# Designing an antibody Fv against an FeS cluster biogenesis domain-containing protein

The target, from Dehalococcoidia bacterium DG_22: MVTVTDRATQELRNMLAEASPEEGQTLRLVARAEGGFAVGLDQVRGDDKVVEAGGERVLVIASGLAETLEGAVIDVQETETGPKLTIS

The starting Fv, with each chain numbered sequentially: VH: QVQLQQSGAEVKKPGESLKISCEASGYNFTDYWIGWVRQMPGKGLEWMGIIDPKDSETRYSPPFQGQVTITADRSITTAYLEWSSLKASDTAMYYCARSYDEDYPGGFDPWGQGTLVTVSS VL: DIQMTQSPDSLAVSLGERATINCESSQTLTFAGMDDNFLAWYQQKPGQPPKLLISWGDIRLSGVPDRFSGSGSGTSFTLTISSLQAEDVAVYYCQQYFTYPLTFGQGTRLEIK

This is the structural model for those sequences.
């Protein structure tokens, strides 16, 4: 099971608000084909793993990706340019 | 090897229907989106729309909304592009292409070889 | 809708010289606080389908020669070919995937001078 920290859920909420999403959109964790991860806008799909902050959806992860990320933690690391999402 | 094999060239008359196919192989069909791109003779690339084979969610570029139908058949790992009534202005090369990244409609790789559709009276 | 405008429409470059193709989007292709650019570059040779060269603004696909590079952020992006080879004669397209509808630039035709 993928764990998302409280700090990460708050940062995801901030990102989603800044993106001005269409109704029904939320953030999606994307595993890039060449490695690493990105976060993009997408609709929720039927078997997604849903991450909520205060009862609001902030991130979805495709079920297959969630399985490969079992035991991983999505968190925030403070950097010189501000908070950045991390996956470990 | 990941491949997209498109159906052969078509010569049609205005008003006829047409359904062209894009058969996928070498990967798990429901893990990637399939897009359709039009290229009119001597022109650039136009994104027509995209389908997620996992649940048949579709999106169309506005000029193509209501003009074509994009579908997928998971049992034979094939996506389709369909016109109910062709126009001469539909004469073009049509490509299908797979999303490069899993579960996200991003850049496209690989592409099918293209299906040339010629509509003339 | 995000418009993608390429410049120049065509260019001719001598073998071994640097070629630079620009792509401007009508709005940003990244989220504030994130580094990812939702932009791809394609090469299309005559009679062939397009081939993806670069994804996410600057990530070169496996098998693409290292003379191809992508750079830029926000609304301004560049494809650079550091030392032009004869086989690089093609039309190049940028494409955004930040929001629907997905859109391509109009293309840039590259020739040998």
């Amino acid at each position: 099971m993928v764990t998302v920290t409280d700090r990460a859920t708050q940062e995801l909420r901030n990102m989603l608000a800044e993106a001005s999403p269409e109704e029904g959109q939320t953030l999606r964790l994307v595993a890039r084909a060449e490695g690493g991860f990105a976060v993009g806008l997408d609709q929720v799909r039927g078997d997604d793993k849903v991450v909520e902050a205060g009862g609001e959806r902030v991130l979805v992860i495709a079920s297959g990706l969630a399985e490969t990320l079992e035991g991983a933690v999505i968190d925030v690391q403070e950097t010189e340019t501000g908070p950045k999402l991390t996956i470990s | 090897q990941v491949q997209l094999q498109q159906s052969g060239a078509e010569v049609k008359k205005p008003g006829e229907s047409l359904k062209i196919s894009c058969e996928a192989s070498g990967y798990n069909f429901t893990d990637y989106w399939i897009g359709w791109v039009r290229q009119m003779p001597g022109k650039g690339l136009e994104w027509m729309g995209i389908i997620d084979p996992k649940d048949s969610e579709t999106r169309y570029s506005p000029p193509f909304q209501g003009q074509v139908t994009i579908t997928a058949d998971r049992s034979i790992t094939t996506a389709y592009l369909e016109w109910s009534s062709l126009k001469a202005s539909d004469t073009a090369m049509y490509y299908c292409a797979r999303s490069y990244d899993e579960d996200y409609p991003g850049g496209f790789d690989p592409w099918g070889q293209g299906t040339l559709v010629t509509v003339s009276s | 809708d995000i418009q993608m405008t390429q410049s120049p429409d065509s260019l001719a470059v001598s073998l071994g010289e640097r070629a630079t193709i620009n792509c401007e989007s009508s709005q940003t292709l990244t989220f504030a606080g994130m580094d990812d650019n939702f932009l791809a570059w394609y090469q299309q040779k005559p009679g062939q389908p397009p081939k993806l060269l670069i994804s996410w603004g600057d990530i070169r696909l496996s098998g693409v020669p290292d003379r191809f590079s992508g750079s830029g952020s926000g609304t301004s992006f560049t494809l650079t070919i550091s030392s032009l080879q004869a086989e690089d004669v093609a039309v190049y397209y940028c494409q955004q995937y930040f929001t629907y509808p997905l859109t391509f630039g109009q293309g840039t035709r590259l020739e040998i001078k």

All structures and binding effects here come from computation rather than measurement.

## Candidate 1

If we make heavy-chain R59Y, do we lose affinity?

Prediction: No, affinity is kept, and the starting design remains the incumbent, the best so far. In CDR-H2, arginine and tyrosine both only graze target Gln43, so there is probably little to gain or lose.

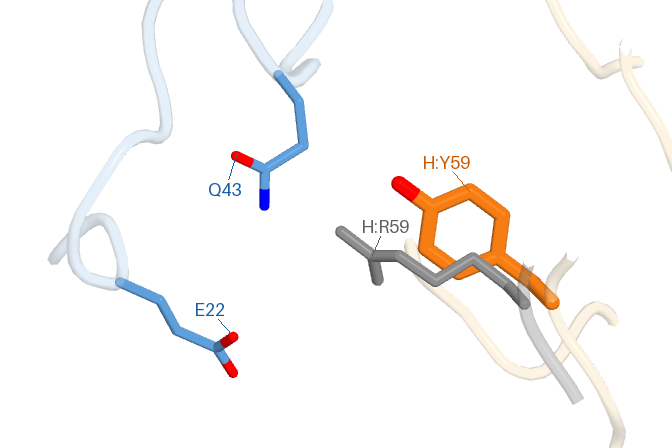
Heavy-chain R59Y near target Glu22 and Gln43, with the old side chain gray, the new one orange and target residues blue. Throughout, dashed lines are the polar contacts of just the one model drawn; a bond that most other predictions lack is treated as absent in the text.

## Candidate 2

Up, down, or flat: binding after heavy-chain Y104H with light-chain W56V?

Prediction: Far down, and both edits are dropped. Heavy-chain Tyr104 packs on target Val30 and Gly40 and hydrogen-bonds to the Leu41 backbone, while light-chain Trp56 covers target Val30, Arg32 and Ala38. Smaller side chains may leave these strands poorly covered, but the variant cannot be placed reliably on the target, and neither edit can be singled out.

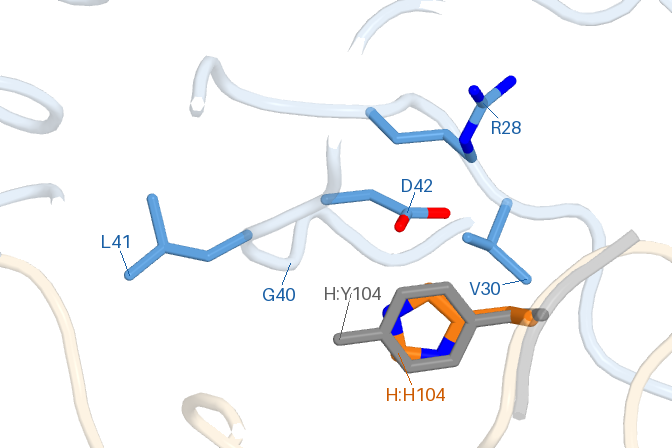
Heavy-chain Y104H with target Arg28, Val30, Gly40, Leu41 and Asp42.

## Candidate 3

What happens to binding in the heavy-chain D103Y variant?

Prediction: It likely goes up, making this the incumbent. The CDR-H3 aspartate packs only on target Ala62, whereas tyrosine also reaches Gly64 and Leu65 in the adjoining helix. Heavy-chain Lys54 gains a salt bridge with target Asp47 as well, so the benefit may come from wider packing, a shifted fit, or both.

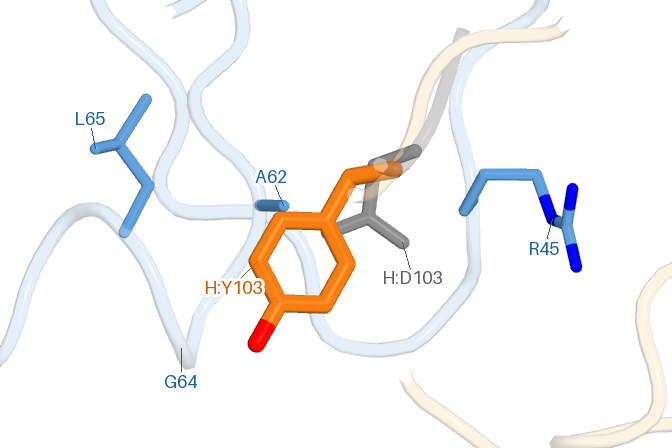
Heavy-chain D103Y with target Arg45, Ala62, Gly64 and Leu65.

## Candidate 4

Is light-chain F31I/D35K deleterious to binding?

Prediction: No, it is neutral, and the incumbent stays. In CDR-L1, Phe31 packs on target Ala19, Gly40 and Leu41, of which isoleucine keeps only Ala19. Reversing the charge at 35 removes a salt bridge with target Lys84. Light-chain Ala32 picks up target Glu18, but the contacts do not really explain why the losses cost so little.

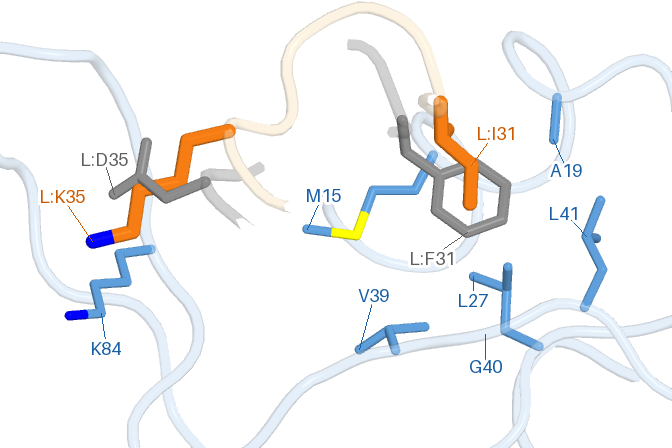
Light-chain F31I/D35K with target residues including Ala19, Gly40, Leu41 and Lys84.

## Candidate 5

Does binding rise after light-chain I59Y?

Prediction: No, it stays flat, and the edit is left behind. The CDR-L2 isoleucine packs on target Arg32 and Glu34, the tyrosine on Glu34 alone. Heavy-chain Tyr100 and light-chain Ser62 lose their hydrogen bonds to Glu34, and some like charges draw close. A new salt bridge from heavy-chain Arg59 to target Asp42 may compensate.

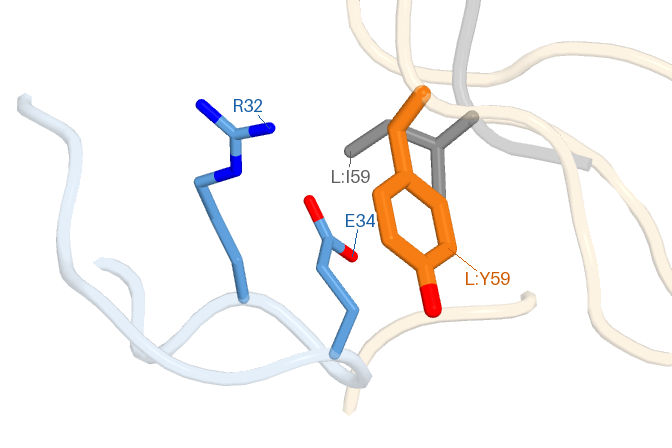
Light-chain I59Y with target Arg32 and Glu34.

## Candidate 6

If we make heavy-chain D101F and light-chain S62A, do we lose affinity?

Prediction: Yes, affinity falls sharply, so the incumbent stands. Heavy-chain Asp101 hydrogen-bonds to the backbone of target Ala33; phenylalanine cannot, and packs on Val30 instead. Light-chain position 62 loses its backbone hydrogen bond to target Glu34, and light-chain Ile59 leaves target Arg32. Either edit could be loosening the hold on this loop.

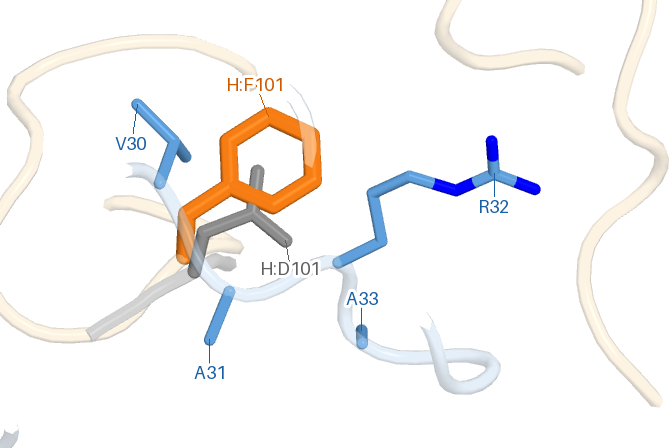
Heavy-chain D101F with target Val30, Ala31, Arg32 and Ala33.

## Candidate 7

Up, down, or flat: binding after light-chain F38H/F98Y?

Prediction: Up, and both edits join the incumbent. In CDR-L1, Phe38 packs on target Gly40, while histidine hydrogen-bonds to the Val39 backbone. In CDR-L3, Phe98 has no lasting contact, and tyrosine brushes target Ala19 and Leu41. Neighbouring binder residues gain packing on target Val30, Ala38 and Val39. A polar ring plausibly suits an exposed strand backbone, though the two edits share the credit.

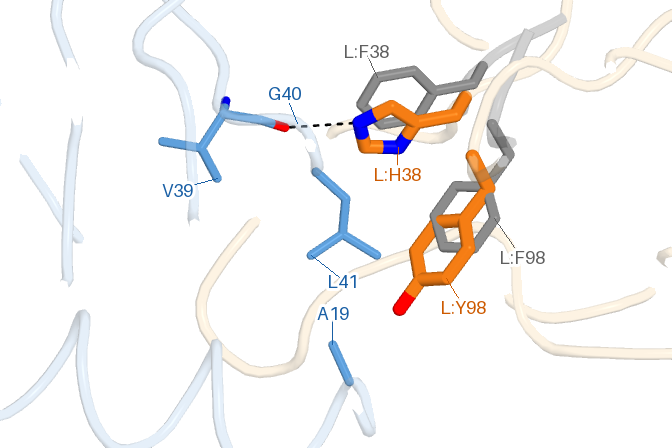
Light-chain F38H/F98Y with target Ala19, Val39, Gly40 and Leu41.

## Candidate 8

What happens to binding with heavy-chain Y103L and light-chain D36Q?

Prediction: It likely stays put, as does the incumbent. Heavy-chain Tyr103 now packs only on target Ala62, and leucine just skims Arg28, Asp42 and Ala62. Light-chain Asp36 has a salt bridge with target Arg32; glutamine trades it for a hydrogen bond to the Phe37 backbone and still packs on Ala38. That exchange may be roughly even.

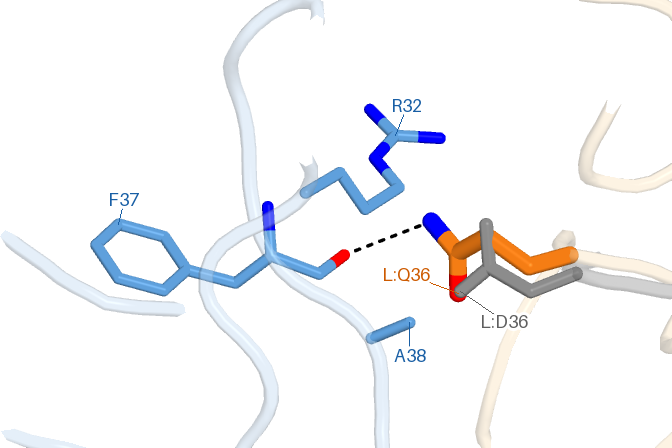
Light-chain D36Q with target Arg32, Phe37 and Ala38.

## Candidate 9

Is heavy-chain D55W with light-chain D35R deleterious to binding?

Prediction: No, it is neutral, and neither edit is kept. Heavy-chain Trp55 replaces a salt bridge to target Arg45 with packing along Arg45, Gly46 and Asp47. Light-chain Arg35 gives up the bridge to target Lys84 and hydrogen-bonds to Thr81 and the Pro83 backbone. Light-chain Asp36 also swaps its bridge for a backbone hydrogen bond. The new contacts appear to balance the lost charge pairs.

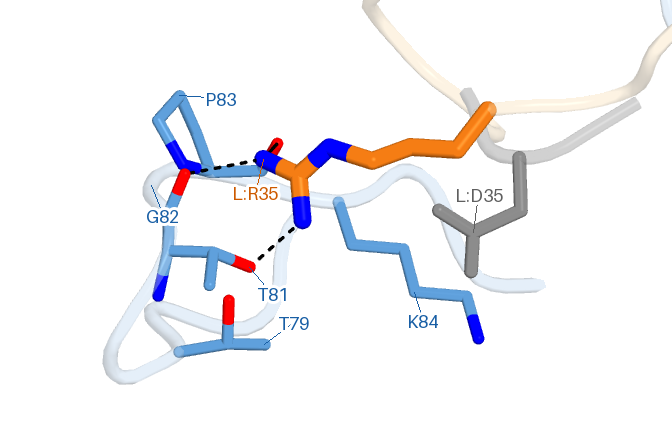
Light-chain D35R with target Thr79, Thr81, Gly82, Pro83 and Lys84.

## Candidate 10

Does binding rise after heavy-chain Y100L with light-chain Y98T?

Prediction: No, it stays flat, leaving the incumbent in place. Heavy-chain Tyr100 packs on target Ala33 and Glu34 and hydrogen-bonds to the latter; leucine retains only Ala33. Light-chain Thr98 brushes target Leu41 but, unlike tyrosine, misses Ala19. The Glu34 bond seems dispensable, perhaps helped by new CDR-L1 contacts with target Phe37 and Val39.

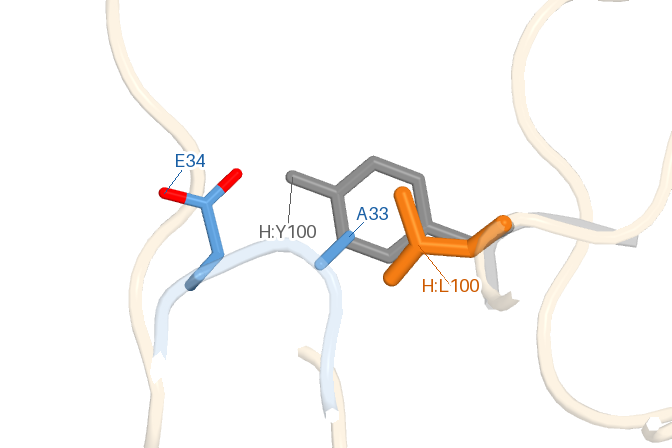
Heavy-chain Y100L with target Ala33 and Glu34.

## Candidate 11

If we make heavy-chain D101F alone, do we lose affinity?

Prediction: Yes, affinity falls steeply, and the edit is discarded. Aspartate by now packs on target Val30 as well as bonding to the Ala33 backbone, and phenylalanine keeps only the packing. Light-chain Ile59 again loses target Arg32. This edit is enough to cause a drop like that of candidate 6, probably because a bulky ring cannot replace a small hydrogen-bond acceptor here.

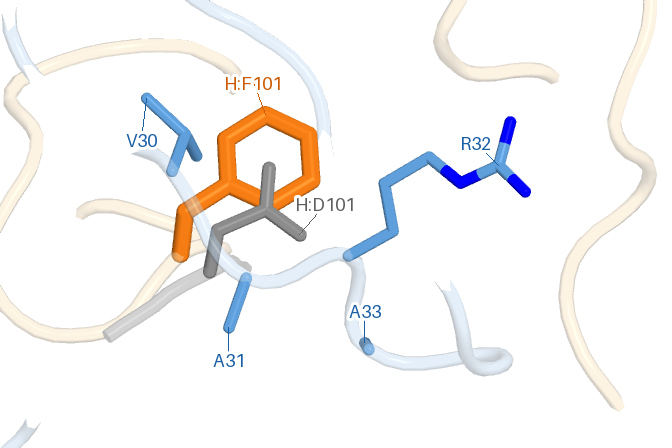
Heavy-chain D101F with target Val30, Ala31, Arg32 and Ala33.

## Candidate 12

Up, down, or flat: binding after light-chain W56L/T99Y?

Prediction: Far down, so the incumbent holds. In CDR-L2, Trp56 spans target Val30, Arg32 and Ala38, but leucine reaches only Arg32. In CDR-L3, Thr99 has no stable contact, while tyrosine packs on target Leu41 and hydrogen-bonds to the Ala19 and Ser20 backbones. Both candidates that shrink Trp56 fare badly, which suggests its broad ring matters, though neither changes it alone.

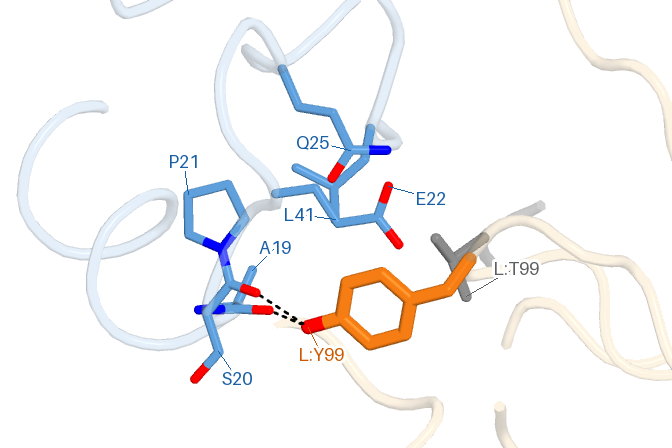
Light-chain T99Y with target residues including Ala19, Ser20 and Leu41.

## Candidate 13

What happens to binding with heavy-chain Y103D and light-chain T99I?

Prediction: It likely stays put, and neither edit carries forward. The restored heavy-chain Asp103 trades packing on target Ala62 for a hydrogen bond from its backbone to Arg45. Light-chain Ile99 makes glancing contact with target Leu41, which threonine lacks. The earlier advantage of tyrosine at 103 may therefore depend on its surroundings.

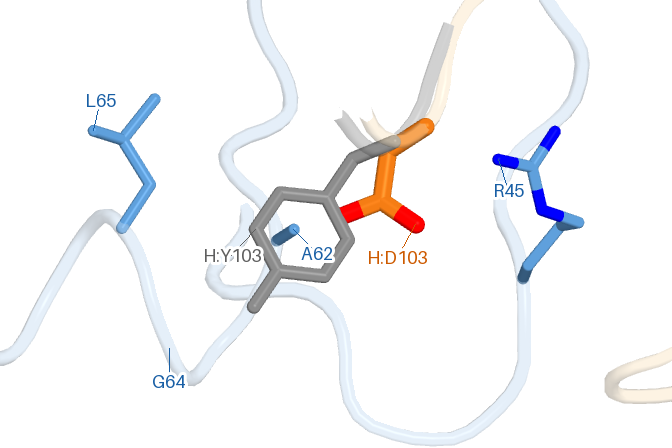
Heavy-chain Y103D with target Arg45, Ala62, Gly64 and Leu65.

## Candidate 14

Is heavy-chain W33F/Y100G deleterious to binding?

Prediction: Yes, deleterious, and the incumbent is retained. In CDR-H1, phenylalanine packs on target Arg45 as tryptophan does. Glycine at 100 loses target Glu34 and scarcely reaches Ala33, while salt bridges shift elsewhere. Since leucine is tolerated at 100, lost Ala33 packing or a more flexible CDR-H3 could be responsible, but the smaller ring at 33 may contribute.

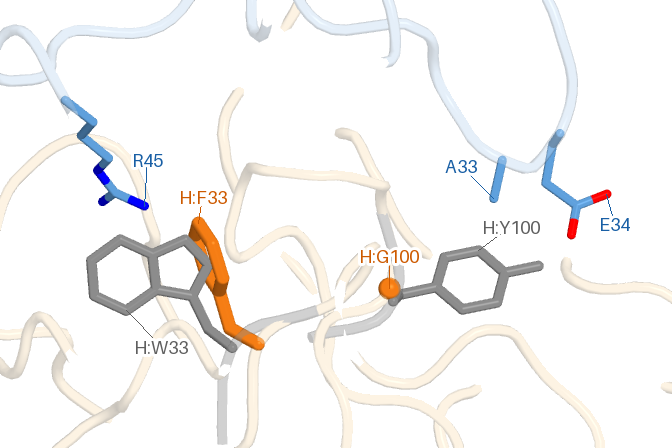
Heavy-chain W33F/Y100G with target Ala33, Glu34 and Arg45.

## Candidate 15

Does binding rise after heavy-chain D52F with light-chain F31I?

Prediction: Yes, it rises, and this becomes the incumbent. Heavy-chain Phe52 keeps the aspartate's packing on target Arg45 without its salt bridge; an aromatic face can sit well against arginine. Light-chain Ile31 loses target Ala19 but keeps Met15, Leu27, Val39 and Gly40, a largely hydrophobic patch.

Elsewhere, the heavy-chain Tyr103 backbone gains a hydrogen bond to target Arg45, and light-chain Tyr98 gains one to the target Ala19 backbone. These may outweigh the Arg45 contacts lost by heavy-chain Asp55 and Glu57, but neither edit is tested alone.

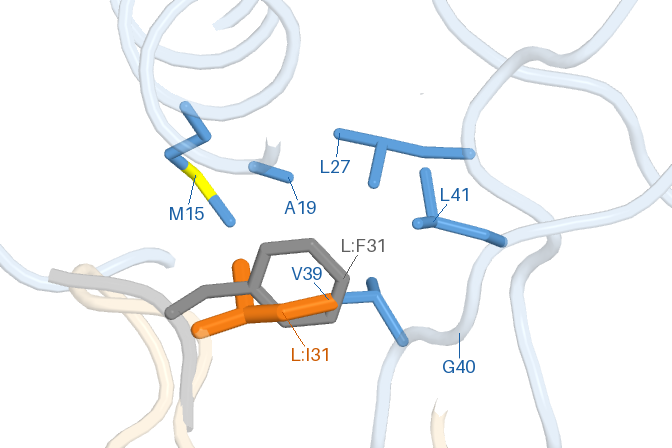
Light-chain F31I with target Met15, Ala19, Leu27, Val39, Gly40 and Leu41.

## Candidate 16

If we make heavy-chain R59K, do we lose affinity?

Prediction: No, affinity is kept, and the incumbent is unchanged. Arginine grazes target Glu22 and Gln43, and lysine only Gln43. As with tyrosine earlier, the position seems too peripheral to matter much.

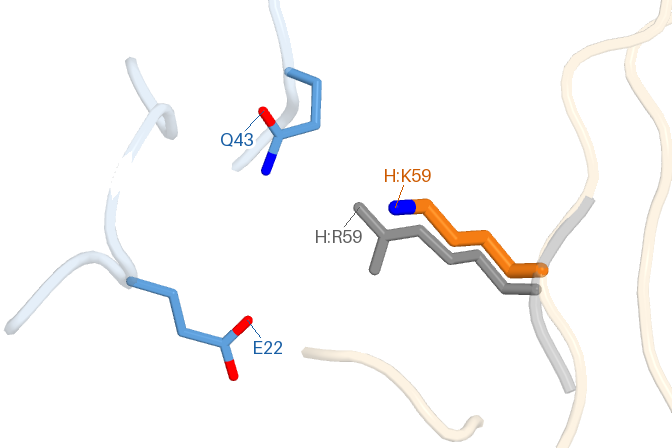
Heavy-chain R59K with target Glu22 and Gln43.

## Candidate 17

Up, down, or flat: binding after heavy-chain F52I with light-chain I31V?

Prediction: Down, and both edits are set aside. Heavy-chain Ile52 still packs on target Arg45, but the heavy-chain Tyr103 backbone loses its bond there. Light-chain Val31 keeps only target Gly40, losing Met15, Leu27 and Val39, and light-chain Met34 leaves target Ala38 and Leu85. Valine may be too short for this patch, although losing the ring at 52 could also matter.

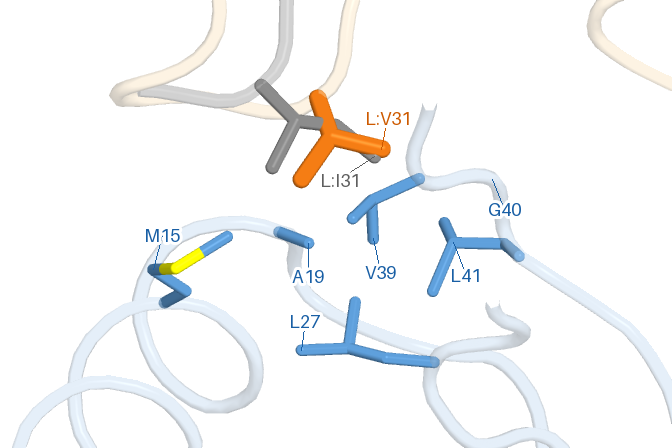
Light-chain I31V with target Met15, Ala19, Leu27, Val39, Gly40 and Leu41.

## The best design

Candidate 15 is best overall, carrying heavy-chain D52F/D103Y and light-chain F31I/F38H/F98Y. It is predicted to bind far better than the start, with a confidently modelled interface.

Its sequence: VH: QVQLQQSGAEVKKPGESLKISCEASGYNFTDYWIGWVRQMPGKGLEWMGIIFPKDSETRYSPPFQGQVTITADRSITTAYLEWSSLKASDTAMYYCARSYDEYYPGGFDPWGQGTLVTVSS VL: DIQMTQSPDSLAVSLGERATINCESSQTLTIAGMDDNHLAWYQQKPGQPPKLLISWGDIRLSGVPDRFSGSGSGTSFTLTISSLQAEDVAVYYCQQYYTYPLTFGQGTRLEIK

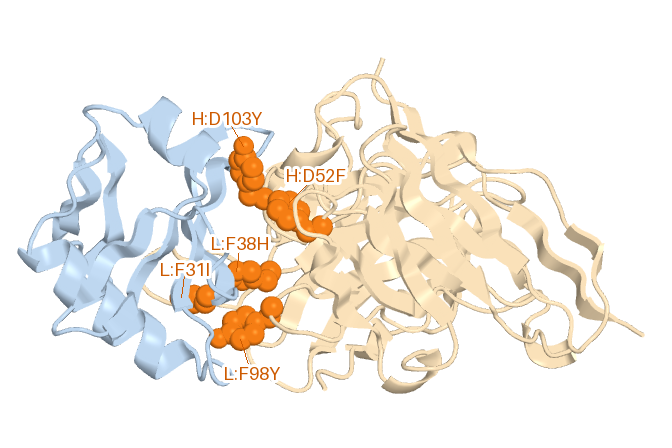
The final complex, with the target pale blue, the binder pale orange and side chains that differ from the start as orange spheres.

## What this target wants

The predictions favor aromatic cover over the target strands around Val30, Ala38 and Gly40, supplied by light-chain Trp56 and heavy-chain Tyr104. They also favor a small acceptor, heavy-chain Asp101, at the target Ala33 backbone, with tyrosine or leucine at heavy-chain 100 packing alongside.

The favored combinations put light-chain Ile31 on the hydrophobic patch at target Met15, Leu27 and Val39, and heavy-chain Phe52 against target Arg45. Polar rings, light-chain His38 and Tyr98, meet the target backbone at Val39 and Ala19. Heavy-chain 59 and 103 accept varied side chains, and the salt bridges to target Arg32 and Lys84 appear replaceable.

The clearest thing to avoid is phenylalanine at heavy-chain 101. On the evidence of paired edits only, the predictions also disfavor shrinking light-chain Trp56 or Ile31, or heavy-chain Trp33, Phe52 or Tyr104, and placing glycine at heavy-chain 100.